# Reading a Binding Site: A Minibinder Against a Roadblock/LC7 Domain

F53 is the landmark of this site: an aromatic residue on a helix of the target, with the strand E67–T72 close by. The target is a Roadblock/LC7 domain from Rhodobacterales, and the binder is a 94-residue minibinder.

Target sequence: MTPEILRHLRKRLPDCELVLYADIASGTVLASDARLAHPQENLDTICSCARAFLNAPRLASHDLTNEAVFQTPTAKRVFLRAFADPCEALACICGPESDLAEVLDAMRAALAEAAPEDFGENILEFREAVAK

Starting binder sequence: MKAVELLQMFLDFLRSIAGTDGRRKFFEITVGDGSLEFYFEYKGKRIHIEFEFSDGAPYVYSSNPPFEKEIEKFFKEHEKDLFKVYEAFQKLNQ

Co-folded model of the target and the binder:
Amino acid sequence: MTPEILRHLRKRLPDCELVLYADIASGTVLASDARLAHPQENLDTICSCARAFLNAPRLASHDLTNEAVFQTPTAKRVFLRAFADPCEALACICGPESDLAEVLDAMRAALAEAAPEDFGENILEFREAVAK
Amino acid sequence: MKAVELLQMFLDFLRSIAGTDGRRKFFEITVGDGSLEFYFEYKGKRIHIEFEFSDGAPYVYSSNPPFEKEIEKFFKEHEKDLFKVYEAFQKLNQ
Repeated sequence: MTPEILRHLRKRLPDCELVLYADIASGTVLASDARLAHPQENLDTICSCARAFLNAPRLASHDLTNEAVFQTPTAKRVFLRAFADPCEALACICGPESDLAEVLDAMRAALAEAAPEDFGENILEFREAVAK
Repeated sequence: MKAVELLQMFLDFLRSIAGTDGRRKFFEITVGDGSLEFYFEYKGKRIHIEFEFSDGAPYVYSSNPPFEKEIEKFFKEHEKDLFKVYEAFQKLNQ
């Protein structure tokens, strides 16, 4: 995942304030792109939310969550586990009227763009495994 | 306890209740007016859990709530810390 892919994702979405890519196992922000500067504390909090909502891979814990939405009156925060590495996740902070299906589709496209070429062929299999 | 860590503990608790029959690919979490709300699918039904802090009571909406007592116990054990989760999420409303 590169900052350029994150910027393209954020600009593609009509009301996206922030995109963030993180290692949710370690709680580390790996990259971000934002319309306006955000305090590091806010970025770290979003990373912690991604870890809480998706659950990081760890000892014999329960099944992992691949997609989560956290909604407030002012924002939709959408979280998607990376295809290539279950320890990594993408987050988008969008306006409250954002279309969740559109946001999720854009996030899946960004994760596919970031994947190695041969890994791109496996993305359809991954989507089928996490659907329903 | 950090608010996010308590939230993770509650979501792990929900995952453990759902077992292998639960649907865990999606959580929807909503900050309401004085409430923290959770939605997930369990055995084909959408379960709605509401932690209402003004009344100090959990609220489970479903025609089949086999885990309502466990959720009520969790709320009573962690009520003050769950309110801190609610407050922390209000800060994320920037």

In the starting model, three parts of the binder meet the target. Helix 1 lays L7 and L11 on F53, and R15 hydrogen-bonds to the backbone of F53 and to T65. Strand 1 (F26 to V31) runs along the target's strand, pairing backbone to backbone with V69 and Q71. Near the C-terminus, helix 2 places F89 on F53 and F70.

Each trial mutates the reference, meaning the best design so far. All structures and effects here are computed from modelled interfaces; none is measured in an experiment.

## Trial 1: L11M/F27I/L92F

Does the L11M/F27I/L92F variant hold on to the target more tightly?

Prediction: Seemingly not; its grip stays similar, and the starting design remains the reference.

In helix 1, M11 still covers the target's F53, as L11 does. In strand 1, I27 keeps F27's contact with T65 and its backbone pairing with V69, and adds pairing with E67. In helix 2, F92 stays on T45 and now lies against R77, but gives up L92's backbone hydrogen bond to R77. Elsewhere, R15 loses its bond to T65 and N93 its packing on T72. All three swaps exchange one nonpolar side chain for another, which probably explains why so little changes.

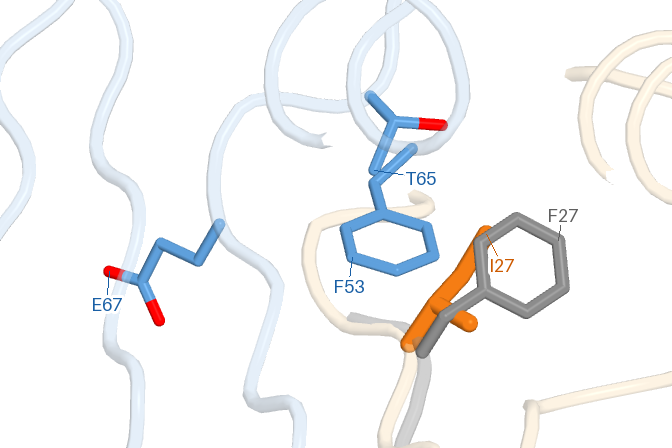
F27I in close-up, with the old side chain in gray, the new one in orange and the target's F53, T65 and E67 in blue. Throughout, dashed lines are the polar contacts of just the one model drawn; the text counts only contacts that most of the models share.

## Trial 2: F26P

Tag the F26P variant with one of: better, worse, tie.

Prediction: Worse. The reference stays as it is.

F26 opens strand 1, where its ring rests on the target's E67 and V69. With proline there, the model gives no reliable placement, so the new contacts can't be read. A likely reason is that proline lacks the backbone N–H of other residues and has a rigid ring, which suits a strand poorly.

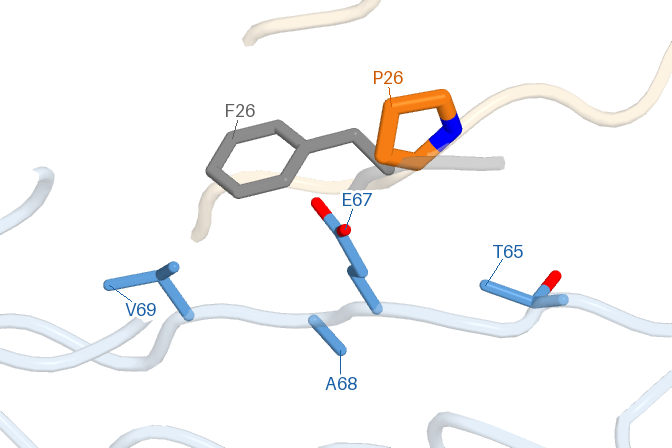
F26P in close-up, with the target's T65, E67, A68 and V69.

## Trial 3: L11F

Does the L11F variant bind the target less well than the reference?

Prediction: Yes, less well. The reference is kept.

L11 sits in helix 1 against the target's F53. Phenylalanine is also nonpolar, yet the modelled position of F11 can't be trusted. Its bulkier, rigid ring may not fit where leucine does. Methionine, which is slimmer and flexible, keeps the F53 contact in trial 1, though two other mutations accompany it there.

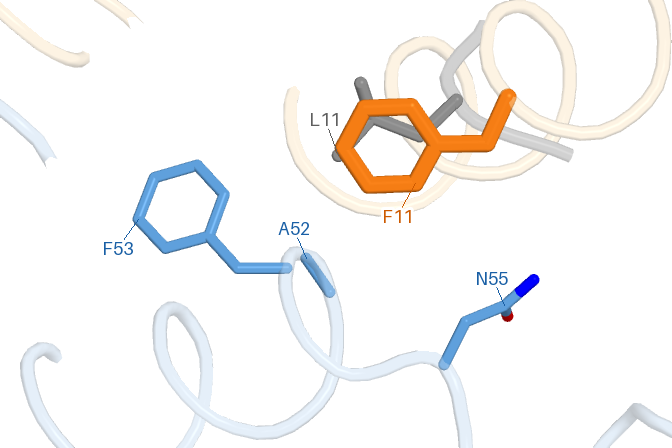
L11F in close-up, with the target's A52, F53 and N55.

## Trial 4: F89A

Does F89A hurt the binder's binding?

Prediction: No, it helps. F89A becomes the new reference.

F89, in helix 2, covers the target's F53 and F70. A89 is so small that it only grazes F70 and T72, and L92 loses its contact with T45. In strand 1, K25 gains backbone pairing with N66, and T30 a hydrogen bond to Q71. Losing a large aromatic contact would normally look costly, and the contacts don't fully explain the gain. Perhaps the smaller side chain lets the strand settle better.

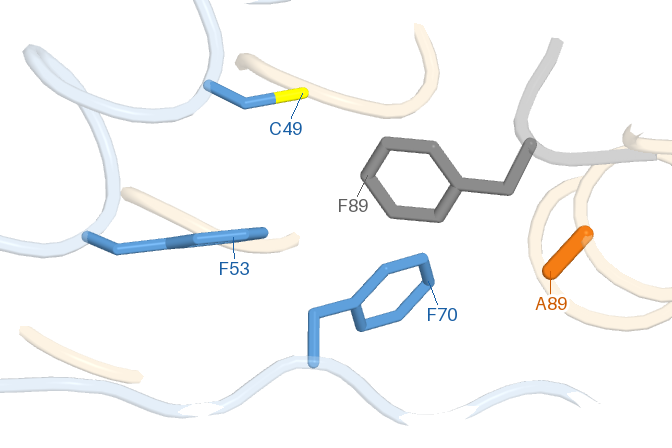
F89A in close-up, with the target's C49, F53 and F70.

## Trial 5: V4I/R23P/F26M

Does the V4I/R23P/F26M variant hold on to the target more tightly?

Prediction: Seemingly yes. It becomes the new reference.

In helix 1, I4 keeps V4's packing on the target's S48 and C49. In the loop before strand 1, R23 has no lasting contact, while P23 makes a backbone hydrogen bond to T65. At the head of the strand, M26 touches both E67 and V69, where F26 in this reference touches only E67. Backbone pairing with N66 passes from K25 to R24. The new contacts fit the gain, but the three mutations come together, so none can be credited alone.

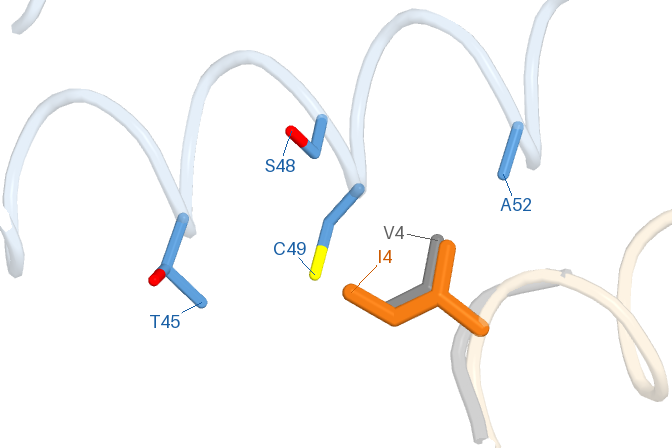
V4I in close-up, with the target's T45, S48, C49 and A52.

## Trial 6: Q8E/F27L/N93D

Tag the Q8E/F27L/N93D variant with one of: better, worse, tie.

Prediction: Better. This is the new reference.

In helix 1, Q8 only packs on the target's A52; E8 keeps that contact and forms salt bridges with R51 and R58. In strand 1, L27 holds F27's backbone pairing with E67 and V69 and also reaches F53. In helix 2, N93 merely brushes T74 and R77, while D93 hydrogen-bonds to T72 and T74 and forms a salt bridge with R77. Placing acids beside the target's arginines is a plausible source of the gain, though the trial can't separate it from F27L.

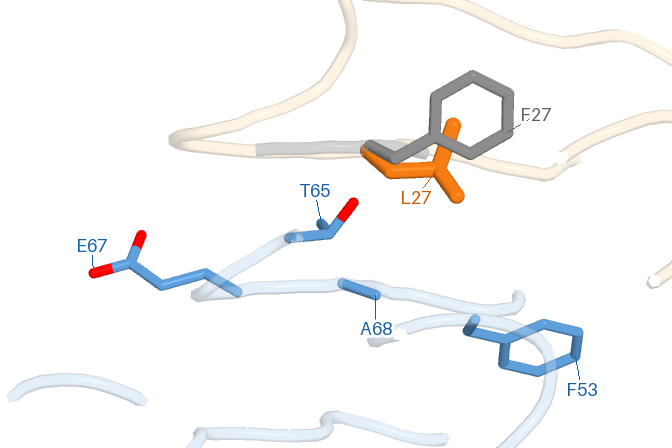
F27L in close-up, with the target's F53, T65, E67 and A68.

## Trial 7: Y42R

Does the Y42R variant bind the target less well than the reference?

Prediction: Yes, far less well. The reference stands.

Y42 lies in strand 2 and has no steady contact with the target; neither does R42. Even so, changes appear in helix 1: I4 leaves S48, and R15 loses its hydrogen bond to the backbone of F53 and its packing on N55. E28 regains a bond to Q71, which evidently doesn't compensate. Since position 42 doesn't touch the target, the harm may come through the binder's own fold, where a charge replaces an aromatic ring.

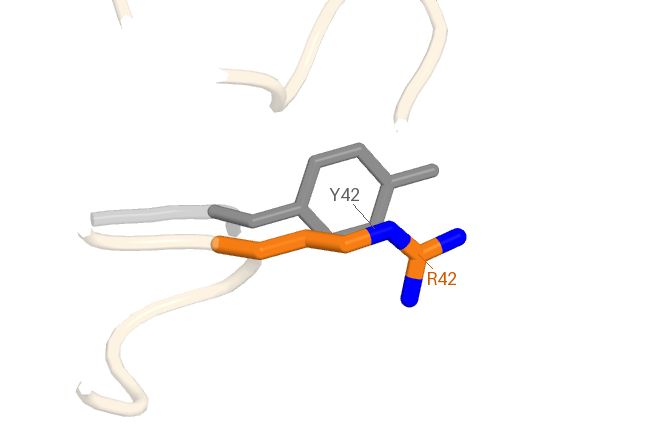
Y42R in close-up, with no target residue near enough to be drawn.

## Trial 8: D93Y

Does D93Y hurt the binder's binding?

Prediction: No, binding is essentially unchanged. The reference is not replaced.

D93 has a rich set of polar contacts near the end of helix 2: hydrogen bonds to the target's T72 and T74 and a salt bridge with R77. Y93 keeps only packing on T72, and R24 loses its salt bridge with D63. The tie suggests that the acid isn't essential here; tyrosine's larger surface may make up for the lost charge.

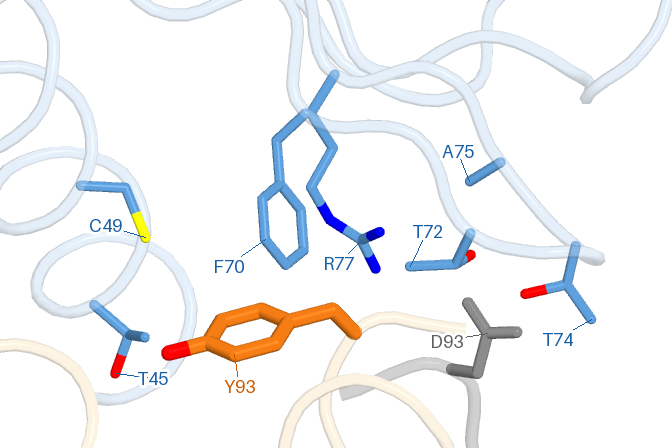
D93Y in close-up, with the target's T45, C49, F70, T72, T74, A75 and R77.

## Trial 9: R15K

Does the R15K variant hold on to the target more tightly?

Prediction: Seemingly not; its grip loosens greatly. The reference holds.

R15, in helix 1, hydrogen-bonds to the backbone of the target's F53 and to T65, and packs on N55. K15 keeps the positive charge but only skims A56, D63 and T65. The likely lesson is that charge alone isn't enough: arginine's broader head group can hold several partners at once, and lysine's smaller one cannot match it.

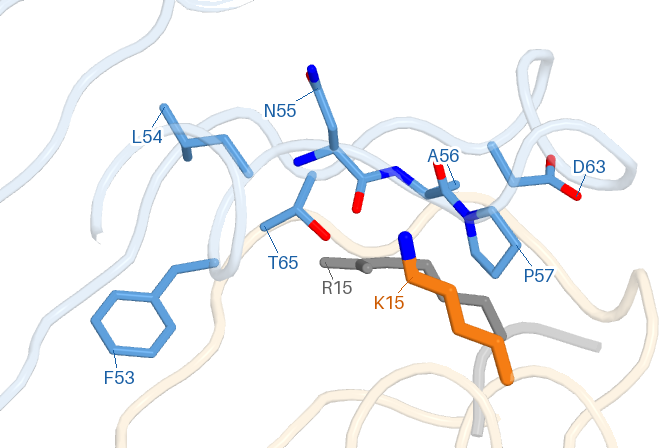
R15K in close-up, with the target's F53, L54, N55, A56, P57, D63 and T65.

## Trial 10: T30R

Tag the T30R variant with one of: better, worse, tie.

Prediction: Worse, by a wide margin. The reference is unchanged.

T30 sits in the middle of strand 1 and hydrogen-bonds to the target's Q71. The model offers no dependable position for R30, so its contacts remain unknown. Arginine is much longer than threonine and carries a charge, so it may simply not fit in this place.

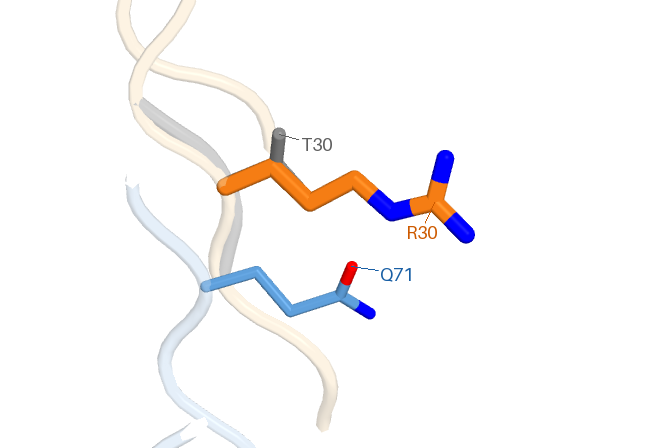
T30R in close-up, with the target's Q71.

## Trial 11: L7A/R15L/R24L

Does the L7A/R15L/R24L variant bind the target less well than the reference?

Prediction: Yes, far less well. The reference carries on.

In helix 1, L7 covers the target's F53, and R15 bonds to F53's backbone and to T65. In the loop, R24 forms a salt bridge with D63 and pairs with N66 through its backbone. None of the three replacements can be placed with confidence. Leucine can't form the side-chain hydrogen bonds or salt bridge of arginine, and alanine offers less nonpolar surface than leucine. The loss fits all three changes, and no single one can be blamed.

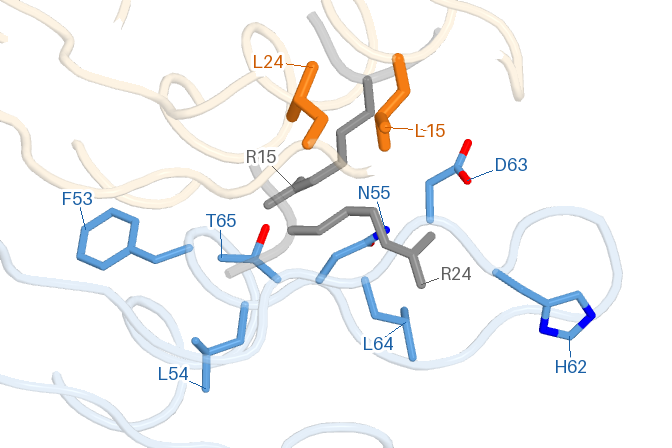
R15L and R24L in close-up, laid onto the earlier design's pose, with the target's F53, L54, N55, H62, D63, L64 and T65.

## Trial 12: V31L

Does V31L hurt the binder's binding?

Prediction: No, it helps. V31L gives the new reference.

At the end of strand 1, L31 keeps V31's backbone pairing with the target's Q71 and its packing on T72, but leaves F70. Around it, L92 now packs on R77, and R24 trades its salt bridge with D63 for a backbone hydrogen bond to N66. T30 loses its bond to Q71. Gains and losses are mixed, so the contacts don't clearly account for the improvement.

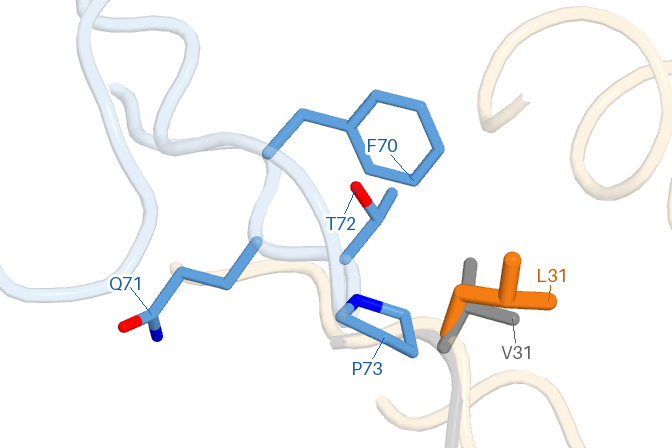
V31L in close-up, with the target's F70, Q71, T72 and P73.

## Trial 13: E8Q/G19A/L27M

Does the E8Q/G19A/L27M variant hold on to the target more tightly?

Prediction: Seemingly not; its grip loosens. The reference remains.

In helix 1, E8 has a salt bridge with the target's R51; Q8 stays on A52 and bonds to N55 instead. In the loop, G19 makes no steady contact and A19 just grazes D63. In strand 1, M27 keeps L27's backbone pairing but comes off F53. Losing the charge opposite R51 probably contributes, but the mutations aren't tested separately.

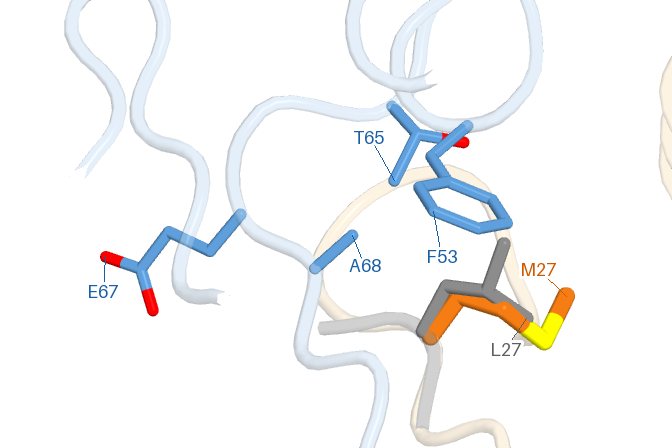
L27M in close-up, with the target's F53, T65, E67 and A68.

## Trial 14: R24Q/K25S/L27F

Tag the R24Q/K25S/L27F variant with one of: better, worse, tie.

Prediction: Worse. The reference is retained.

In the loop, R24 hydrogen-bonds to the backbone of the target's H62 and links to N66 through its own backbone; Q24 only brushes T65 and N66. K25 pairs with E67 along the backbone, a link S25 all but loses. In strand 1, F27 moves L27's packing from F53 to T65, while the backbone pairing survives. The weakened loop contacts fit the result, though the share of each mutation is unknown.

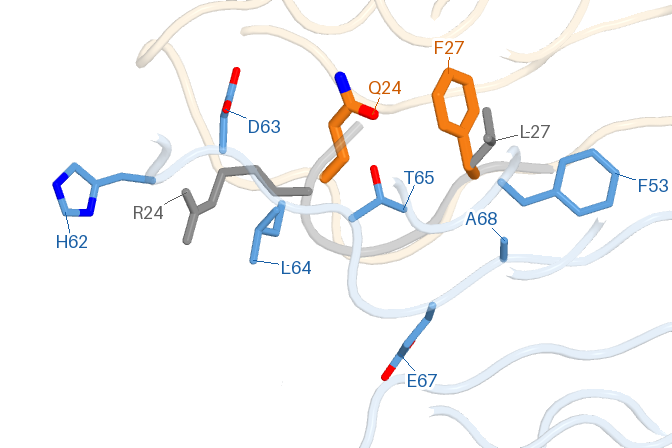
R24Q and L27F in close-up, with the target's F53, H62, D63, L64, T65, E67 and A68.

## Trial 15: I4P/M9E/I29V

Does the I4P/M9E/I29V variant bind the target less well than the reference?

Prediction: Yes, less well. The reference stays in place.

In helix 1, P4 keeps I4's contacts with the target's S48 and C49 but drops A52; position 9 has no steady contact before or after. In strand 1, V29 retains all of I29's contacts: F53, F70 and the pairing with V69 and Q71. R24 also loses its bonds to H62 and N66. Proline's poor fit within helices is a possible cause, but the combination leaves this open.

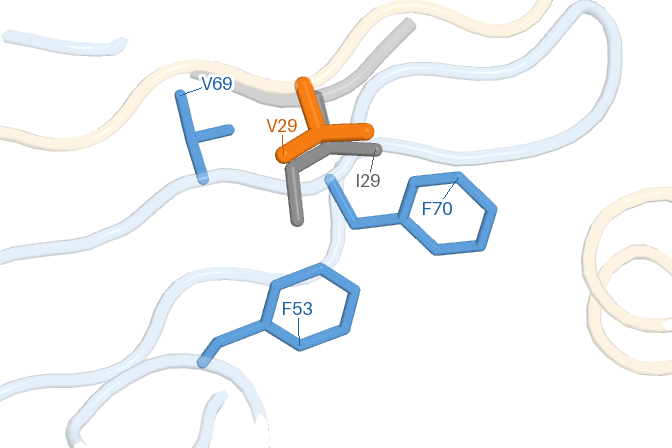
I29V in close-up, with the target's F53, V69 and F70.

## Trial 16: E8D/D12P/L92K

Does E8D/D12P/L92K hurt the binder's binding?

Prediction: Yes, it hurts binding. The reference is again kept.

In helix 1, E8 holds the target's R51 and D12 grazes N55 and R58; in helix 2, L92 packs on F70 and R77. All three replacements lack steady contacts. The binder shifts on the target: L11 and R15 lose their hold on F53, while M1 and A3 pick up new contacts. Putting lysine's positive charge where L92 meets R77 may add repulsion, but no mutation is isolated.

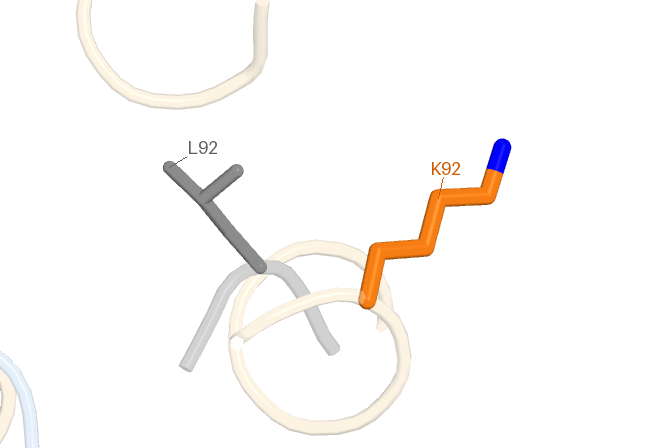
L92K in close-up, the old binder laid onto the new pose, with no target residue near enough to be drawn.

## The best design

The best design overall is the one from trial 12, predicted to bind far better than the start. It carries V4I, Q8E, R23P, F26M, F27L, V31L, F89A and N93D.

Final binder sequence: MKAIELLEMFLDFLRSIAGTDGPRKMLEITLGDGSLEFYFEYKGKRIHIEFEFSDGAPYVYSSNPPFEKEIEKFFKEHEKDLFKVYEAAQKLDQ

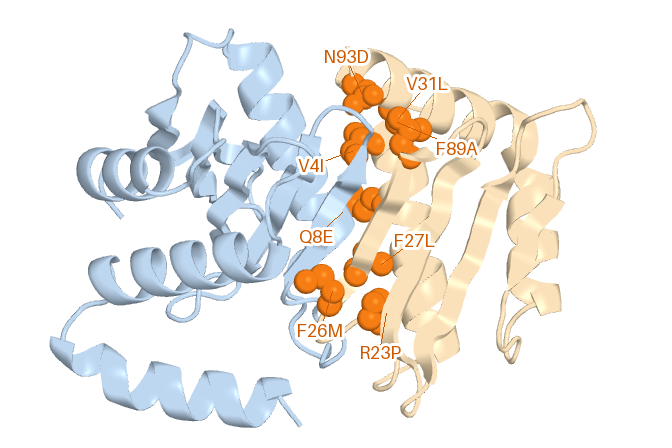
The whole final complex, with the target in pale blue, the binder in pale orange and the side chains that differ from the start as orange spheres.

## What this target wants from a binder

The predictions favor a nonpolar patch over the target's F53, built from L7 and L11 in helix 1 and L27 and I29 in strand 1. At position 11, leucine is the safe choice and phenylalanine is disfavored. Position 27 tolerates several nonpolar side chains in the models, and leucine belongs to the best design.

R15 is the clearest requirement. Lysine alone costs a great deal, and leucine appears in a variant that fares just as badly. Position 8 seems to want glutamate facing R51, since both glutamine and aspartate occur in weaker variants, though always with other mutations. At position 93, aspartate and tyrosine do equally well.

Along the target's strand, the binder should keep its backbone pairing, with threonine at 30 and leucine at 31. Proline at 26 is best avoided, while methionine there is part of a successful combination. R24 and K25 also look worth keeping, with less certainty.

In helix 2, small alanine at 89 is favored over phenylalanine, and a nonpolar residue at 92 looks wiser than lysine. Finally, Y42 shows that a residue away from the interface can matter: a position without target contacts isn't automatically free to change.